# A nanobody on the strand and helix of a halobacterial output domain

The surface this nanobody covers is a β-strand and a neighbouring helix of a Halobacterial output domain-containing protein. CDR2 pairs with the strand, while two CDR3 phenylalanines rest against the helix. All structures and binding effects here are computed, and would need confirming by experiment.

Target: MDRLFPATYSAGDPRSNVVENGTSHRIDDDETPVQVVVDAVATAENQDATSLSPIYNVVASDALNRLLADNQGDVEVSFTYHGYQVAASSAEVVLKPVE

Starting nanobody: QVQLVESGGGLVQAGGSLRLSCGASGTIVSKNTMGWYRQASGKQRELVASILGGDITVYADSVKGRFTISRDNAKNTVYLQMNSLKPEDTAVYYCKAAEDFFSTGNVYWGQGTQVTVSS

Here is the predicted structure of the unmutated complex.
Amino acid sequence: MDRLFPATYSAGDPRSNVVENGTSHRIDDDETPVQVVVDAVATAENQDATSLSPIYNVVASDALNRLLADNQGDVEVSFTYHGYQVAASSAEVVLKPVE
Amino acid sequence: QVQLVESGGGLVQAGGSLRLSCGASGTIVSKNTMGWYRQASGKQRELVASILGGDITVYADSVKGRFTISRDNAKNTVYLQMNSLKPEDTAVYYCKAAEDFFSTGNVYWGQGTQVTVSS
């Protein structure tokens, strides 16, 4: 089974959708982008969020949240976290496995 | 003193490509957040793309998938590869350097390079 197109990639998170080569995770009004990134990766790895390496090792958490809030939702921030390519906007986080 | 010099602008047909370069003095590119902004006539200057430490990139939604920011620390240069250009990409493009992620220190701007995309 090719990890780029897993049949059950989003099965453990009812708030996610399978997209080409990854999953999309909505950011609700009561959540921050950092929160959703960590939770989405934890779900994808089938682990508790506390078991992941700290996200601040790859991106300043306040900076990510502020950047997306301050740009009226018209930007996308991309980085690598825990073996995933992460693309975050004000509305969603997209995870793709790093090839 | 820091100086940023943009180059690579010009006239191009829609669907075409350009690569902008921003040459900087010293080690500015390796030690700073670097970015490209644009200002169309009569509009406010807007973010196009930025590259931060740790290979973090930021793109305006209007250019994602078409534009790519990169840097070459050895040449102290930042690039903006612009593909699939549209008339609405017509603007003066400015290079920006900031000492930290949120520009709490010194901020430097280039003088700009014109990009014109004809239909």

Numbering is sequential along each chain, with no antibody scheme. Each step mutates the binder and is compared with the reference, the best design so far.

## Where CDR2 and CDR3 meet the target

Step 1 combines V58P, F101L and F102Y. Binder V58 nestles among target L67, V75 and V77, F101 touches target L67, and F102 lies against target A63 and R66. Predicted affinity is far lower, and the complex cannot be modelled reliably. Proline may distort the paired strand, though both CDR3 contacts change too.

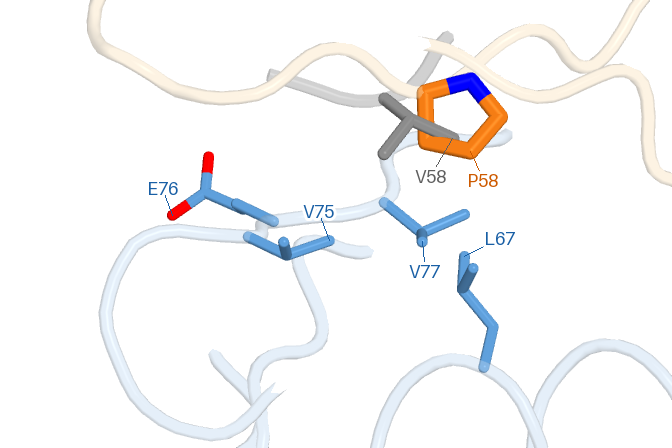
V58P beside target L67, V75, E76 and V77, with the old side chain gray, the new one orange and the target blue. In every panel, a dashed line is a polar contact in that particular model; a bond that most other predictions lack is treated as absent in the text.

Step 2 returns to the same hydrophobic cluster and helix contact with V58T and F102L. Computed binding drops sharply, leaving no dependable pose. Threonine brings a hydroxyl among nonpolar groups and leucine lacks the flat ring; either could be costly.

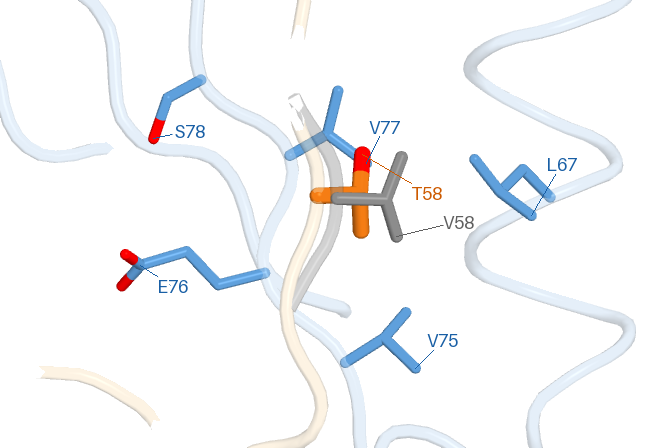
V58T overlaid on the earlier pose, near target L67, V75 and V77.

Step 3 makes I56P and A98G. Binder I56 touches target V59, whereas A98 has no lasting contact. Predicted affinity is higher, and this becomes the reference. P56 keeps target V59 and adds F79, while G98 stays off the interface. The proline ring plausibly fits this nonpolar spot and steadies CDR2, though glycine may contribute.

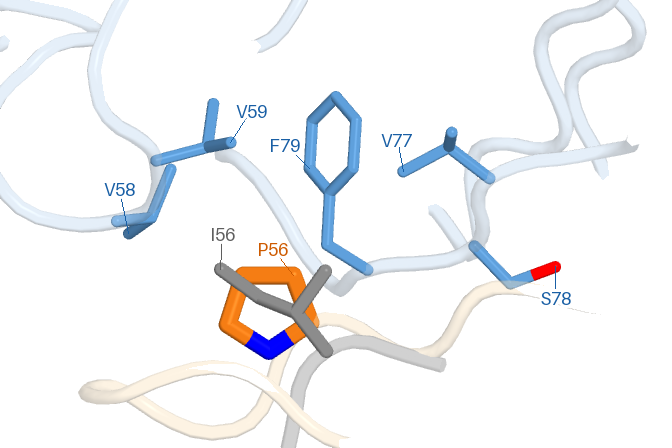
I56P near target V59 and F79.

Step 4 brings D55R, F101I and F102W. Binder D55 grazes target S78, F101 meets L67, and F102 now spans A63, R66 and L67. Computed binding goes down steeply, with no trustworthy placement. Tryptophan may be too bulky for the helix, but the charge reversal and the lost ring at 101 are also suspects.

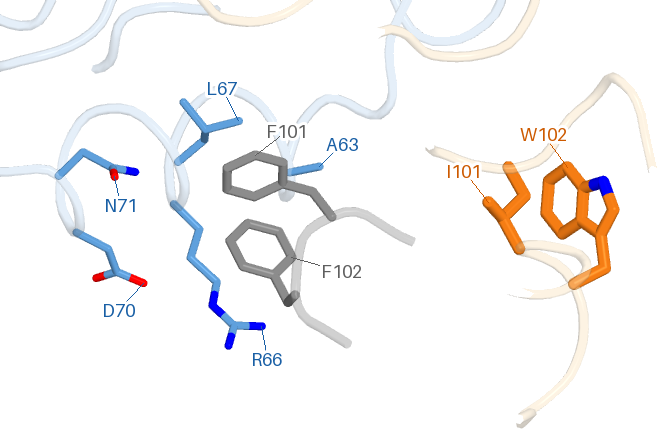
F102W and F101I overlaid on the earlier pose, by target A63, R66 and L67.

## The paired strand and the surrounding loops

Step 5 introduces I28D, G53L and T57L. Only binder T57 engages the target steadily, hydrogen-bonding to the S78 backbone through both main chain and side chain. Computed binding goes up, and all three mutations enter the reference. L57 keeps just the main-chain bond, so the hydroxyl appears dispensable. D28 and L53 make no steady contact, leaving the gain unexplained.

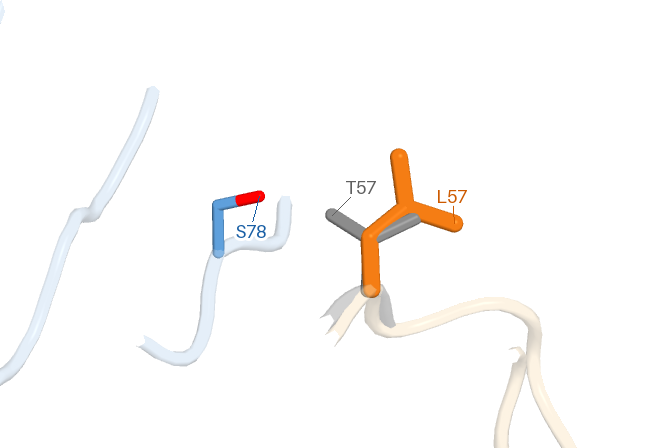
T57L next to target S78.

Step 6 tries T33V, P56I and N106G. Binder P56 sits against target V59 and F79; the other two have no regular partner. Predicted affinity is lower. I56 retains target V59 but loses F79, mirroring step 3 and supporting a role for proline without isolating it.

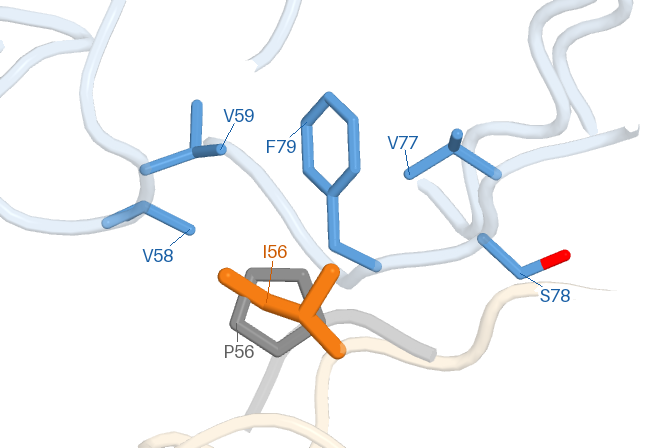
P56I near target V59 and F79.

Step 7 pairs L57N, at the backbone bond to target S78, with F102I, at the helix contact. The result is much lower predicted affinity and an uncertain pose. Asparagine generally favors strands less than leucine does, and isoleucine may cover the helix poorly.

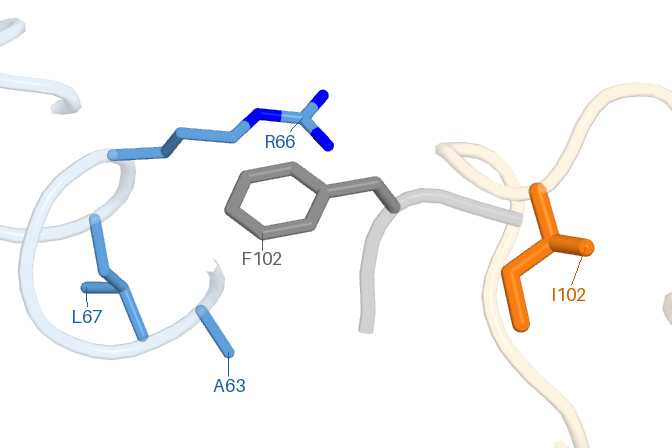
F102I overlaid on the earlier pose, against target A63, R66 and L67.

Step 8 makes Y59L, F101L and F102I. Binder Y59 pairs its backbone with target E76, and both phenylalanines touch the helix. Computed binding goes down. L59 preserves the backbone bond and L101 reaches target R66 as well as L67, but I102 keeps only A63. The smaller side chain seems unable to span what the ring did.

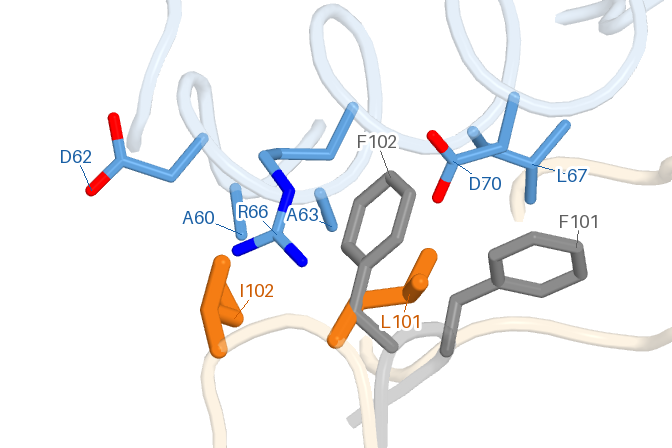
F102I and F101L near target A63, R66 and L67, with the old binder overlaid on the new pose.

Step 9 introduces E99P and N106G, at CDR3 positions without steady target contact. Predicted affinity is higher, so the reference takes both. Neither new residue gains a contact. A change in loop shape might present the phenylalanines better, but that is conjecture, and N106G also accompanied the decline in step 6.

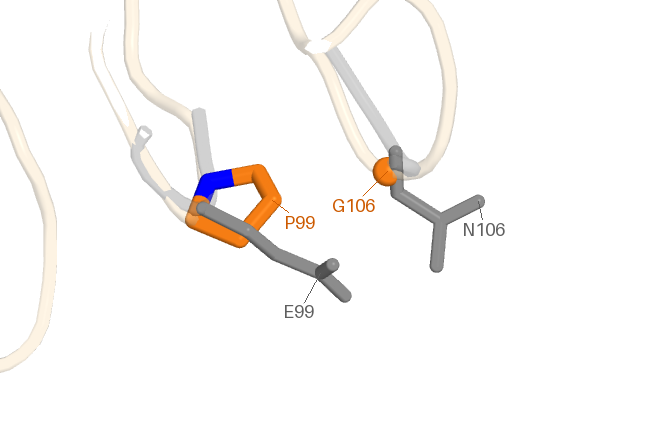
E99P and N106G, with no target residue near enough to draw.

## The hydrophobic patch around target L67

Step 10 combines V58A and F102L, replacing the valine among target L67, V75 and V77 and the ring along the helix. Computed binding falls a long way, and no convincing complex emerges. Both side chains shrink, probably leaving the patch underfilled.

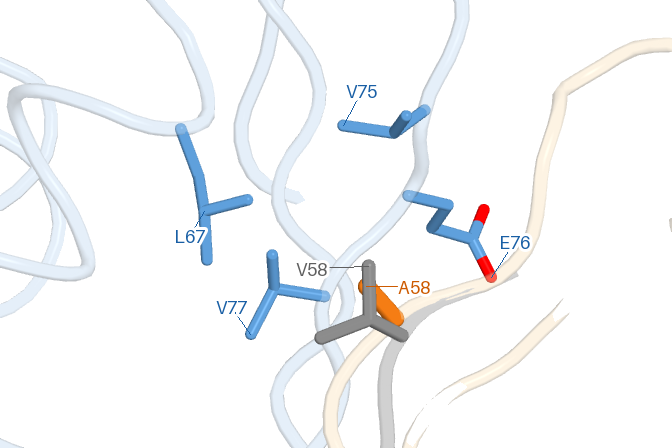
V58A overlaid on the earlier pose, among target L67, V75 and V77.

Step 11 makes L52V and V58I. Binder L52 only brushes target L67, which V58 contacts along with V75 and V77. Predicted affinity is far lower, and the binding mode is unresolved. Isoleucine adds just one carbon, hinting at a tight fit, although shortening L52 could matter too.

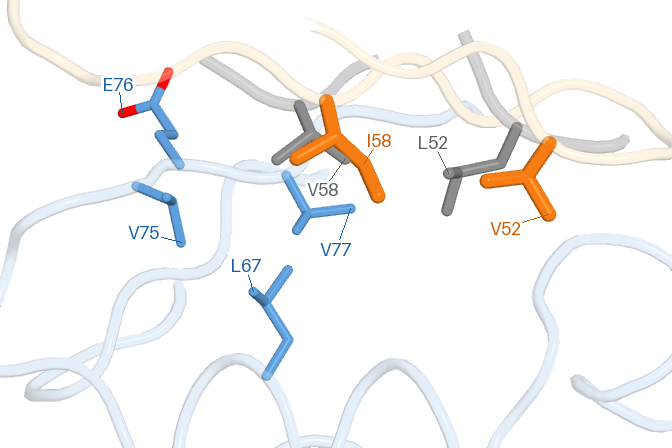
V58I and L52V near target L67, V75 and V77.

Step 12 tests L57A, where the backbone bonds to target S78, with F101E, where the ring meets target L67. Down goes computed binding, by a wide margin. A57 keeps the bond and E101 still touches target L67, but binder V58 loses its own L67 contact. A carboxylate probably suits this greasy patch poorly, and alanine may loosen the strand.

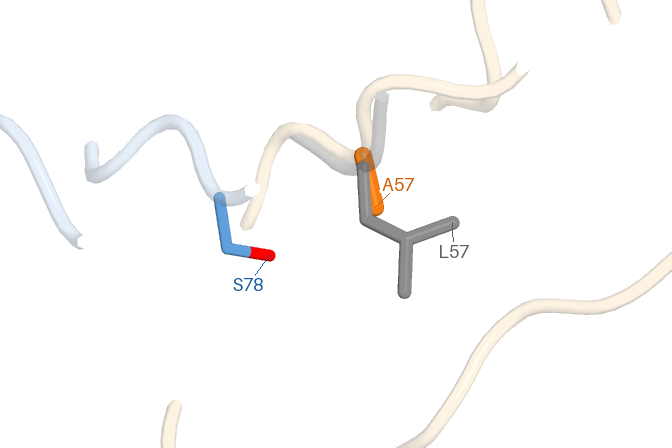
L57A beside target S78.

## The CDR2 strand and the helix face

Step 13 brings L57P, Y59W and F102Y. Binder L57 and Y59 pair with target S78 and E76, and F102 covers the helix. Predicted affinity is much lower, with no credible docking. Proline has no amide hydrogen and fits β-pairing badly, while the two enlarged aromatics may add strain.

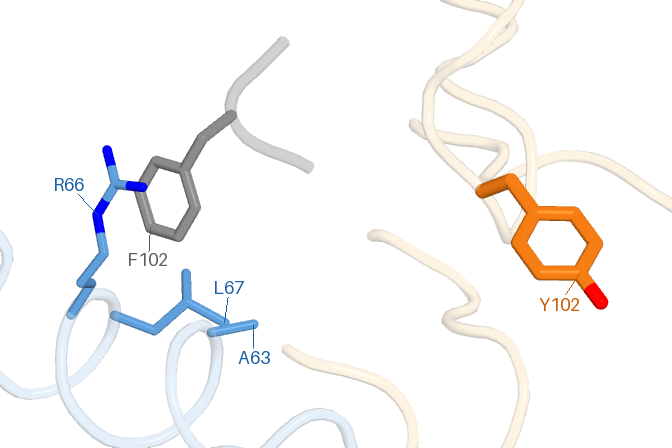
F102Y overlaid on the earlier pose, by target A63, R66 and L67.

Step 14 combines P56F, at the contact with target V59 and F79, and F102L on the helix. Computed binding goes down heavily and the pose becomes unreliable. Phenylalanine gives up proline's backbone restraint and may crowd the site, but F102L has already featured in large predicted losses.

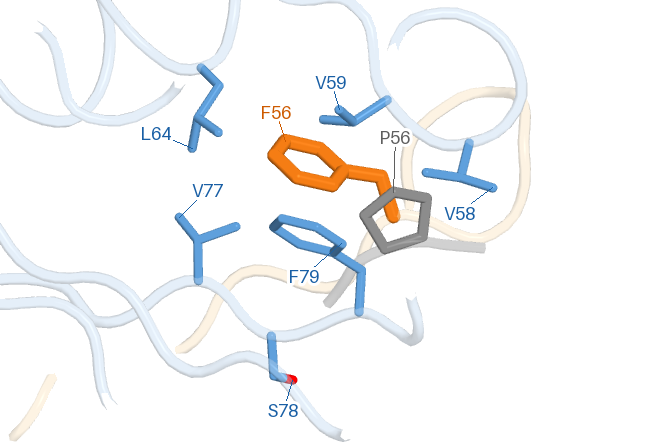
P56F near target V59 and F79.

Step 15 alters those same two contacts through P56K and F102W. Again predicted affinity is far lower, without a settled complex. Lysine puts a charge near nonpolar residues, and tryptophan may overfill the helix site.

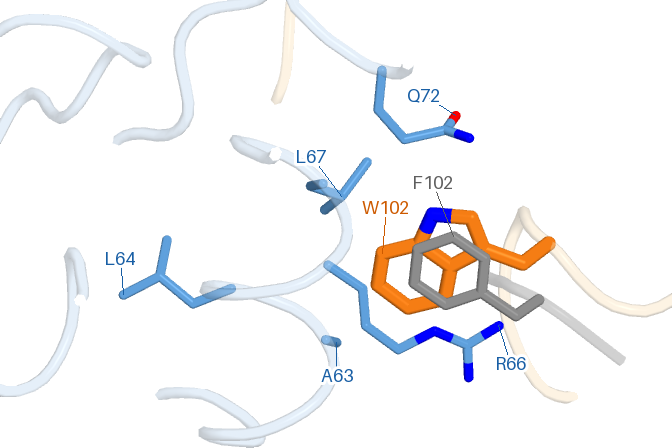
F102W overlaid on the earlier pose, near target A63, R66 and L67.

Step 16 makes G54S, L57M and V58I. Binder G54 skims the target's V58, L57 bonds to target S78, and the binder's own V58 fills the hydrophobic cluster. Computed binding is sharply down, with the placement in doubt. V58I recurs from step 11, strengthening the suspicion of crowding, though serine could also disturb a turn that relies on glycine.

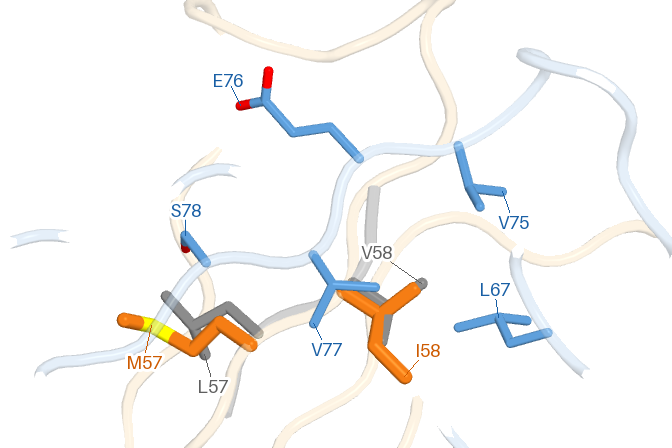
V58I and L57M near target L67, V75, V77 and S78.

Step 17 pairs Y59L, at the backbone bond to target E76, with F101Y, against target L67. Predicted affinity is much lower, and no clear pose results. Since L59 kept its bond in step 8, the tyrosine hydroxyl is a plausible cause, though it is not tested alone.

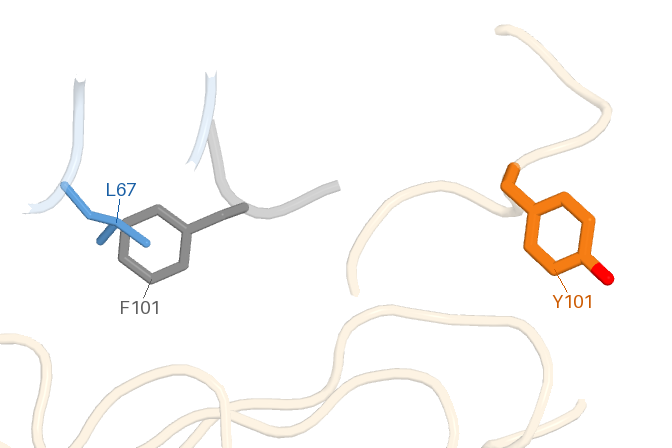
F101Y overlaid on the earlier pose, beside target L67.

## What this surface wants

The best design is the reference from step 9, carrying I28D, G53L, I56P, T57L, A98G, E99P and N106G. Its predicted affinity is far higher than at the start, and its interface is modelled with confidence.

Final nanobody: QVQLVESGGGLVQAGGSLRLSCGASGTDVSKNTMGWYRQASGKQRELVASILLGDPLVYADSVKGRFTISRDNAKNTVYLQMNSLKPEDTAVYYCKAGPDFFSTGGVYWGQGTQVTVSS

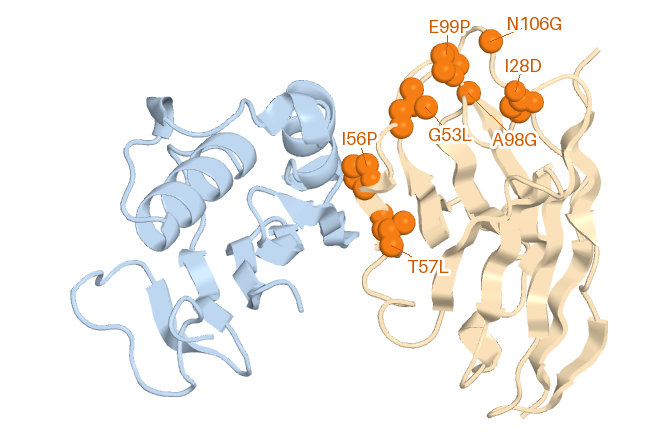
The final complex, with the target pale blue, the binder pale orange and side chains that differ from the start as orange spheres.

The predictions favor an intact paired strand: binder L57, Y59 and D61 make backbone hydrogen bonds with target S78, E76 and D74, so these positions need strand-compatible residues. Binder K64 adds a salt bridge to target E76. D61 also touches target V75 and lies near the like charge of D74, but neither framework position is varied.

Around that strand, the models favor closely fitted nonpolar side chains: proline at binder 56 against target V59 and F79, valine at 58 among L67, V75 and V77, and phenylalanines at 101 against L67 and at 102 across A63, R66 and L67.

They argue against proline at 57 or 58, charged or polar groups in the hydrophobic contacts, and resizing 58, 101 or 102, even modestly. Because mutations always arrive in combination, these preferences are inferred from recurring patterns. Loop positions off the interface appear to offer more room for change.